Binder variants against calmodulin from Hyphomicrobiales

Target calmodulin sequence: MALLGYPPHVTLAIYEGDVVGENEVRRALDEATRNIGAMTLTFDAIRSFEGPPMVLWASPRPSVVLRKIHEAVHATIDPMSCRLHYRPGTWRPHCTLGTQVRNDRREAALAYARNADSVFDVVFDAIDCIYFPPIKPFDLRKIS

Starting minibinder sequence: QPISIYLVLRFPLTNPTIRSLWLYLRRENEESRRDRRERPGAPVFETYDEAFEAYKDRAERRQ

This is the structural model for those sequences.
């Protein structure tokens, strides 16, 4: 239930809620989105980590706008407050699609992914701010 | 488990490629969760981000 309670997304940052508060997040997003409009990401690969269990994820092409938003967030909130995998230098932008593909289902899942259009554009015009667990959205910041 | 704040770019559910893959893989996730209850030693990930993080570290170490 918790694994499937939130739609597919690209994570910019994760903070401990007792270290970083909502006002710090809002200030970081004010700075990060001040001079940018909606951005398009081109996803050009469905990739996997071999398991068991296998994990599938969509990989975006490099994006200057995405990098600038990420850099601005970390210029505003100390990167040491962010979970390691989302800090500058270690962050790998991605959209996770499947997390628990059984080994005996691996080939079928990969075949399904190959038959899908593996190059596609997505327009992002907002950043969601949520608490987890449980999932509780607390802000939606437009990128206009 | 501590409460975390996530900043995310959420996909529009109207994107047909992501929606199709997500729905297909949701069923696989539910079947795997069922197996976990039957086989308690299997790896469990509570979030999509947790799964990616765990395997990224392992993939990099295998080089």
């Amino acid at each position: 239930m918790a694994l499937l309670g939130y739609p597919p997304h690209v994570t910019l940052a994760i903070y401990e809620g007792d270290v970083v508060g909502e006002n710090e997040v809002r200030r970081a997003l004010d700075e990060a989105t001040r001079n940018i409009g909606a951005m398009t990401l081109t996803f050009d690969a469905i990739r996997s980590f071999e398991g068991p269990p296998m994990v599938l994820w969509a990989s975006p092409r490099p994006s200057v706008v995405l990098r600038k938003i990420h850099e601005a967030v970390h210029a505003t909130i100390d990167p040491m407050s962010c979970r390691l995998h989302y800090r500058p230098g270690t962050w790998r932008p991605h959209c996770t699609l499947g997390t628990q593909v059984r080994n005996d289902r691996r080939e079928a899942a990969l075949a399904y992914a190959r038959n899908a259009d593996s190059v596609f554009d997505v327009v992002f015009d907002a950043i969601d701010c949520i608490y987890f667990p449980p999932i509780k959205p607390f802000d939606l910041r437009k990128i206009s | 488990q501590p409460i975390s704040i996530y900043l995310v770019l959420r996909f529009p559910l109207t994107n047909p490629t992501i929606r199709s893959l997500w729905l297909y893989l949701r069923r696989e996730n539910e079947e795997s969760r069922r197996d976990r209850r039957e086989r308690p030693g299997a790896p469990v990930f509570e979030t999509y981000d947790e799964a990616f993080e765990a395997y990224k570290d392992r993939a990099e170490r295998r080089q």

All structures and outcomes described here come from computation, and none has been measured in an experiment.

1. Q: In the binder, Gln1 touches target Pro133, strand residue Val8 meets target Tyr6, His9, Thr11 and Asp128, and Phe45 only grazes the target. What follows from changing glutamine 1 to tyrosine, valine 8 to phenylalanine and phenylalanine 45 to methionine?

A: Predicted affinity is about the same, so the start remains the running best. Phe8 reaches target Ile130, while Tyr1 and Met45 make no lasting contact. Gains and losses may cancel.

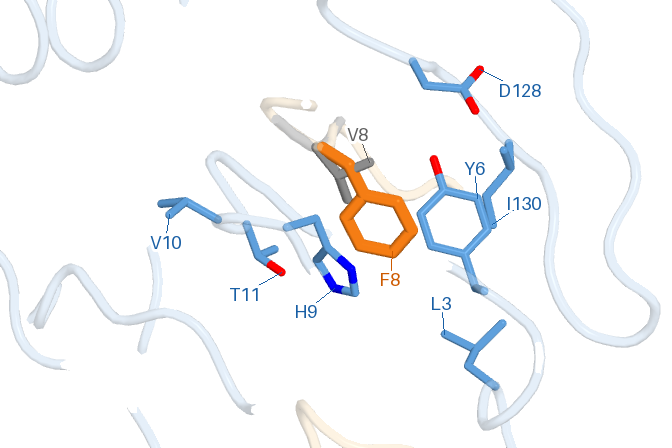
Valine 8 (gray) to phenylalanine (orange), with target residues including Tyr6, His9 and Ile130 in blue. In every panel, a dashed line is a polar contact in that particular model; some don't hold up in repeat predictions, and the text doesn't count them.

2. Q: Binder Tyr6, on the strand, lies against target Ile14 and Phe132. How does tyrosine 6 to methionine fare?

A: Predicted affinity is higher, and this variant becomes the running best. Met6 keeps those contacts and its backbone hydrogen bond to target Ile130, and now also nestles against that residue. A flexible side chain probably fits this nonpolar patch better than a rigid ring.

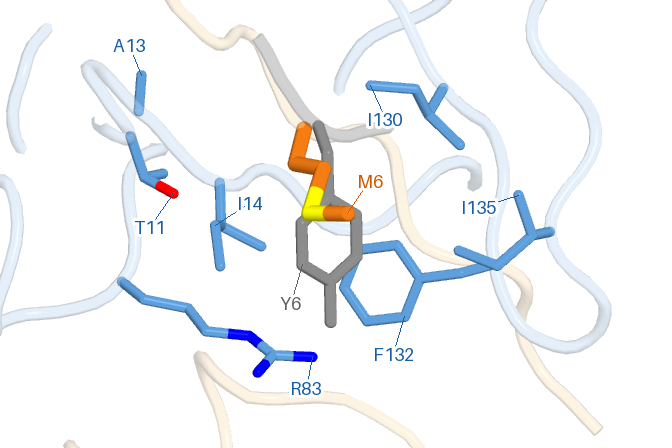
Tyrosine 6 to methionine, near target Ile14, Ile130 and Phe132.

3. Q: Tyr55, in the binder's second helix, touches target Phe49, Pro53 and Val55 and hydrogen-bonds to the backbone of Pro52 and Pro53. What does tyrosine 55 to alanine do?

A: The change is predicted to be helpful and is carried forward. Ala55 loses the hydrogen bonds but keeps the nonpolar contacts. Its small size may let the helix settle more comfortably.

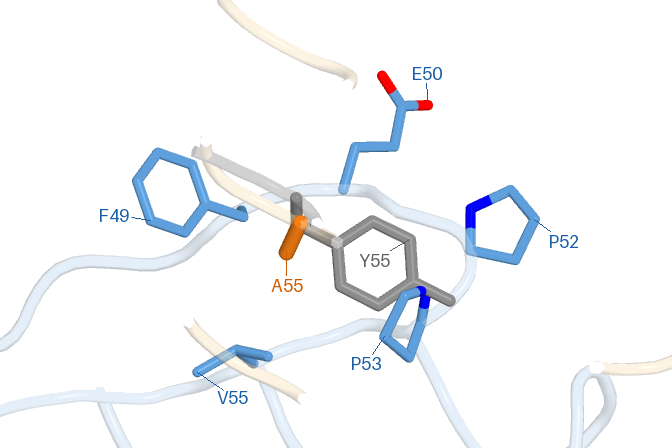
Tyrosine 55 to alanine, near target Phe49, Pro53 and Val55.

4. Q: Binder Leu9 sits among target Leu12, Met39, Phe124 and Ile127; Leu21 meets target Ile46, Leu97, Tyr112, Ala113 and Ala116; and Ala54 touches target Pro53. What about leucine 9 to phenylalanine, leucine 21 to tyrosine and alanine 54 to leucine?

A: Predicted affinity is much lower, and the changes are dropped. Phe9 additionally reaches target Leu66, Ile69 and Ile143, Tyr21 trades target Ala113 for Phe120, and Leu54 still touches Pro53. The added bulk may strain the fit, though no single change can be blamed.

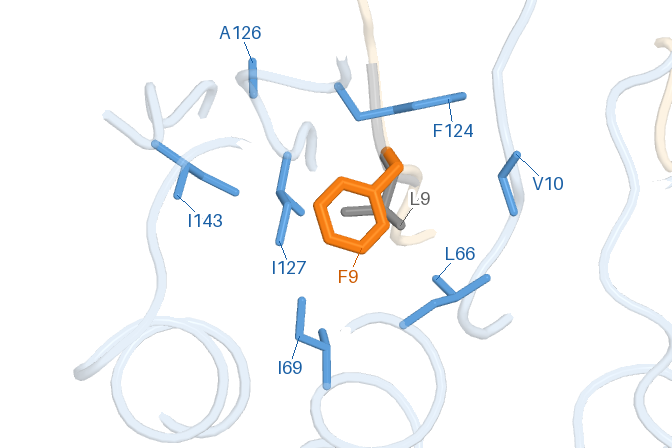
Leucine 9 to phenylalanine, near target Leu66, Ile69 and Phe124.

5. Q: Binder Met6 rests against target Ile14, Ile130 and Phe132. What is the effect of methionine 6 to tyrosine?

A: The reversal is predicted to be harmful, so methionine stays. Tyrosine keeps the backbone bond but loses the side-chain fit against Ile130, supporting the idea that this contact matters.

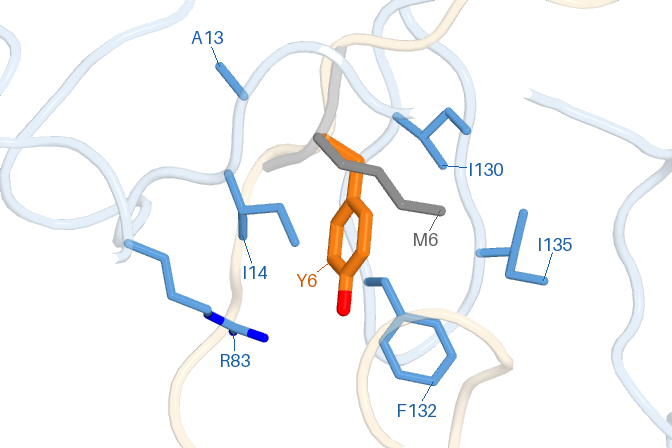
Methionine 6 to tyrosine, near target Ile14, Ile130 and Phe132.

6. Q: Asn29, in the binder's first helix, hydrogen-bonds to the backbone of target Thr99. How does asparagine 29 to aspartate compare?

A: It is predicted to be harmless, but is not kept. Asp29 loses that bond and leans on target Gln100, suggesting that the bond is dispensable.

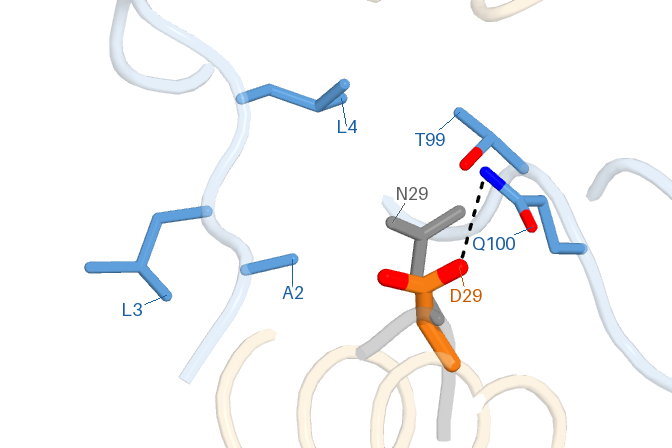
Asparagine 29 to aspartate, near target Thr99 and Gln100.

7. Q: Binder Ile3 touches target Tyr131, Leu21 occupies the patch around target Ile46 and Leu97, and Tyr24 meets target Ala109 and Tyr112. What comes of isoleucine 3 to arginine, leucine 21 to tryptophan and tyrosine 24 to leucine?

A: Predicted affinity is lower, and the running best stands. Arg3 brings a positive charge near target Lys136, Trp21 loses target Ile46 and Ala116, and Leu24 has no stable partner. Charge repulsion and poorer helix contact could both contribute.

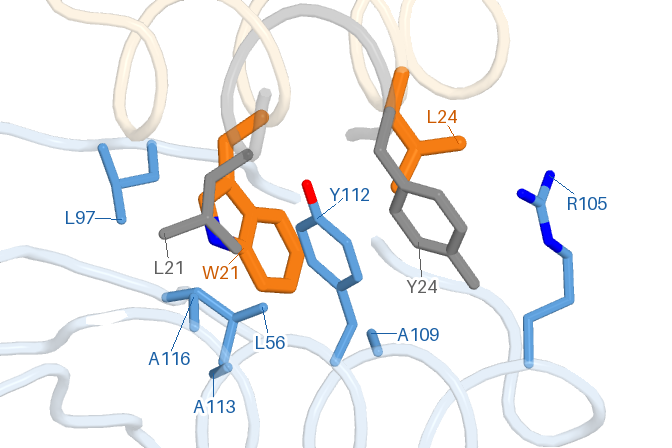
Leucine 21 to tryptophan and tyrosine 24 to leucine, near target Leu97, Ala109 and Tyr112.

8. Q: Ser20, in the binder's first helix, hydrogen-bonds to target Tyr112. What does serine 20 to methionine do?

A: Predicted affinity is essentially unchanged, and serine stays. Met20 only brushes Tyr112, so the hydrogen bond seems to contribute little.

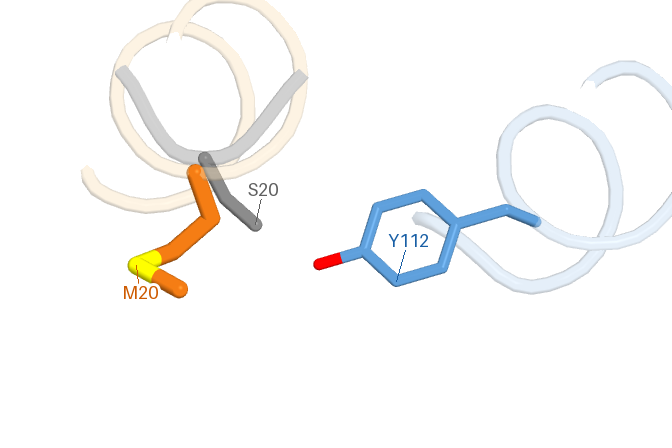
Serine 20 to methionine, beside target Tyr112.

9. Q: Lys56, in the binder's second helix, lies against target Phe49. How does lysine 56 to arginine fare?

A: The change is predicted to be harmless and is not adopted. Arg56 keeps Phe49 and bonds to the backbone of target Thr90, but repulsion from nearby target Arg92 may offset that gain.

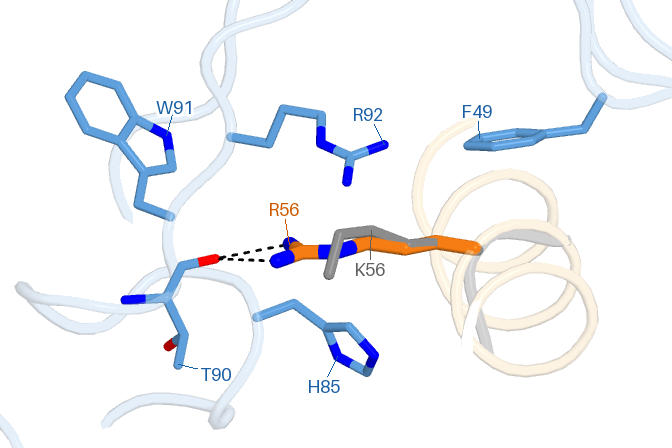
Lysine 56 to arginine, near target Phe49, Thr90 and Arg92.

10. Q: Binder Leu9, just past the strand, fills the pocket of target Leu12, Met39, Phe124 and Ile127. What follows from leucine 9 to glycine?

A: Predicted affinity is lower, so leucine is retained. Gly9 loses the pocket contacts, its backbone bond moves from target Val10 to Pro8, and the binder shifts. Removing a hydrophobic anchor probably unsettles the strand.

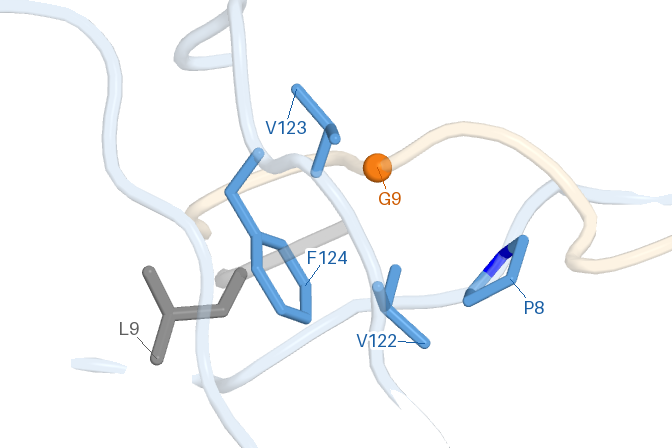
Leucine 9 to glycine, with the old binder overlaid on the new pose, near target Pro8 and Phe124.

11. Q: Tyr48, in the binder's second helix, contacts target Leu4, Thr96, Gly98 and Thr99. What about tyrosine 48 to alanine?

A: Predicted affinity holds roughly level, leaving the running best as it is. Ala48 retains only Thr96, so the ring's other contacts appear to add little.

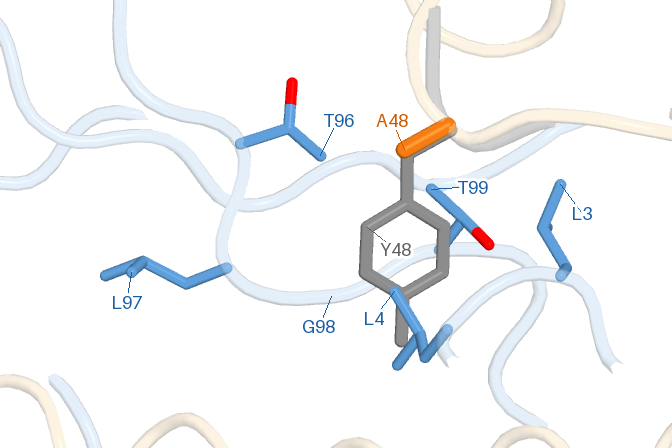
Tyrosine 48 to alanine, near target Leu4, Thr96 and Thr99.

12. Q: Binder Leu7, on the strand, touches target Tyr15, Val25, Val73 and Cys129. What is the effect of leucine 7 to tyrosine?

A: It is predicted to be harmless, and is not carried forward. Tyr7 adds contacts with target Ala13 and Leu29 and a hydrogen bond to the Val25 backbone. The contacts do not explain why no gain follows.

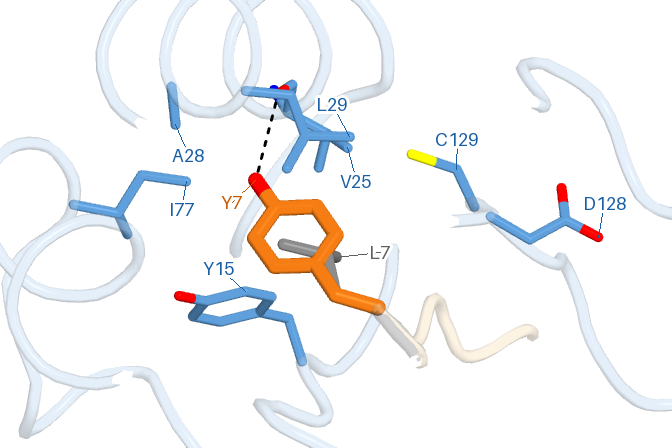
Leucine 7 to tyrosine, near target Tyr15, Val25 and Leu29.

13. Q: Binder loop residue Phe11 sits against target Pro8, Cys95, Val122 and Phe124. How does phenylalanine 11 to leucine compare?

A: This change is predicted to be harmful and is discarded. Leu11 keeps the other partners but no longer reaches Cys95, probably filling the hollow less completely than the ring.

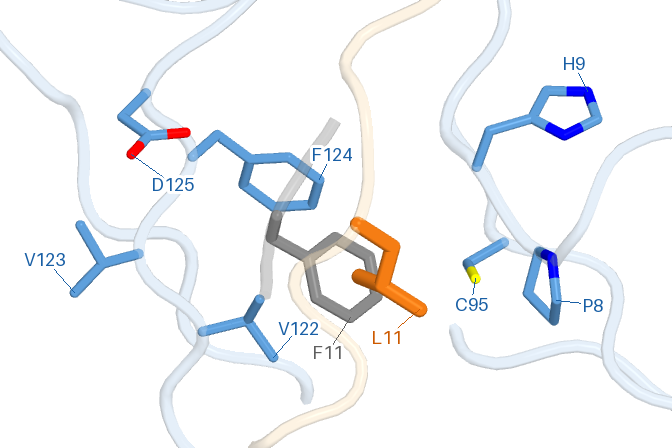
Phenylalanine 11 to leucine, near target Pro8, Cys95 and Phe124.

14. Q: Binder Leu7 lies among target Tyr15, Val25, Val73 and Cys129. What does leucine 7 to tryptophan do?

A: Predicted affinity is about the same, and leucine stays. Trp7 gives up Tyr15 and gains target Ala28 and Leu29. As with tyrosine, the site seems to accept bulk without rewarding it.

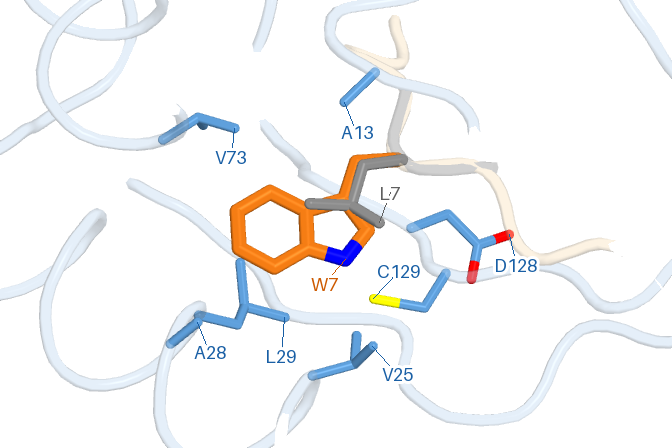
Leucine 7 to tryptophan, near target Val25, Ala28 and Leu29.

15. Q: Binder Lys56 touches target Phe49. What comes of lysine 56 to tyrosine?

A: The swap is predicted to be harmless, and the running best stands. Tyr56 also lies along target His85 and Arg92. With lysine, arginine and tyrosine faring alike, the position appears permissive.

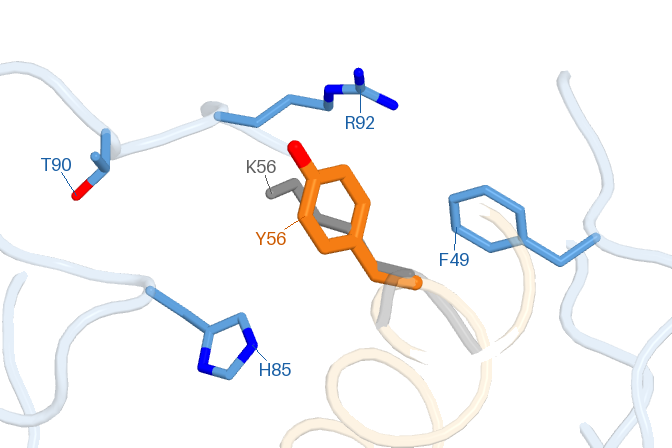
Lysine 56 to tyrosine, near target Phe49, His85 and Arg92.

16. Q: Binder Val8 pairs through its backbone with target Asp128. In the first helix, Ser32 bonds to the backbone of target Gln100, and Asp35 forms a salt bridge with target Arg102. What follows from valine 8 to proline, serine 32 to glycine and aspartate 35 to glutamate?

A: Predicted affinity is higher, and all three changes are kept. Pro8 touches target Tyr6, Ala126, Ile127 and Asp128 without the backbone bond, Gly32 makes only glancing contact, and Glu35 meets Arg102 without the salt bridge. The binder strand slides by two residues, placing Leu7 in the pocket formerly held by Leu9. Proline cannot donate a backbone hydrogen bond and may favor this alignment, but no variant isolates it.

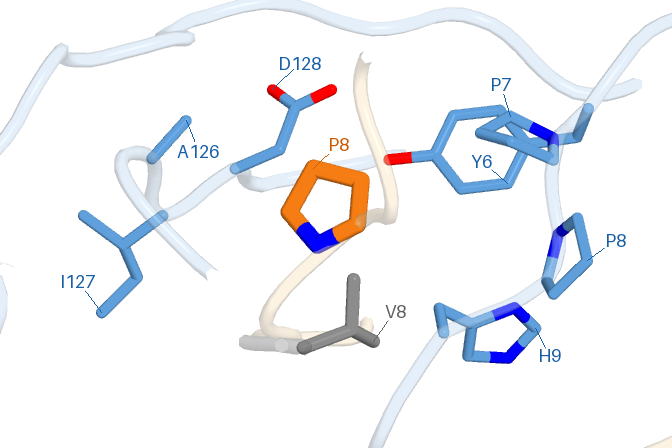
Valine 8 to proline, with the old binder overlaid on the new pose, near target Tyr6, Ala126 and Asp128.

Variant 16 is the overall best, carrying Met6, Pro8, Gly32, Glu35 and Ala55. Its predicted affinity is much higher than that of the start, and its interface is modelled with confidence.

Final sequence: QPISIMLPLRFPLTNPTIRSLWLYLRRENEEGRRERRERPGAPVFETYDEAFEAAKDRAERRQ

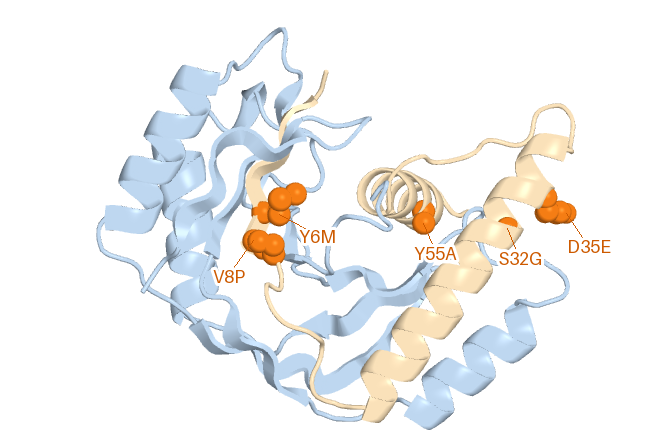
The final complex, with the target pale blue, the binder pale orange and side chains that differ from the start as orange spheres.

The predictions favor a binder strand that pairs with the target's backbone on both sides and buries nonpolar side chains. In the final design, Ile3 and Ile5 lie near target Val25, Met6 meets target Ile130, and Leu7 fills the pocket around target Met39 and Phe124. In the earlier alignment, methionine is preferred to tyrosine at binder position 6, leucine to glycine at 9, and phenylalanine to leucine at 11.

On the binder's helices, the favored design sets Leu21, Tyr24 and Leu25 against the surface around target Leu97 and Tyr112, acidic Glu28 and Glu31 beside target Arg105, and aromatic Phe52 and small Ala55 against target Phe49. Binder positions 20, 29, 48 and 56 tolerate the replacements tried. The predictions argue against trimming the hydrophobic anchors and, less certainly because those changes come in groups, against large rings at binder positions 9 and 21 or a positive charge near target Lys136.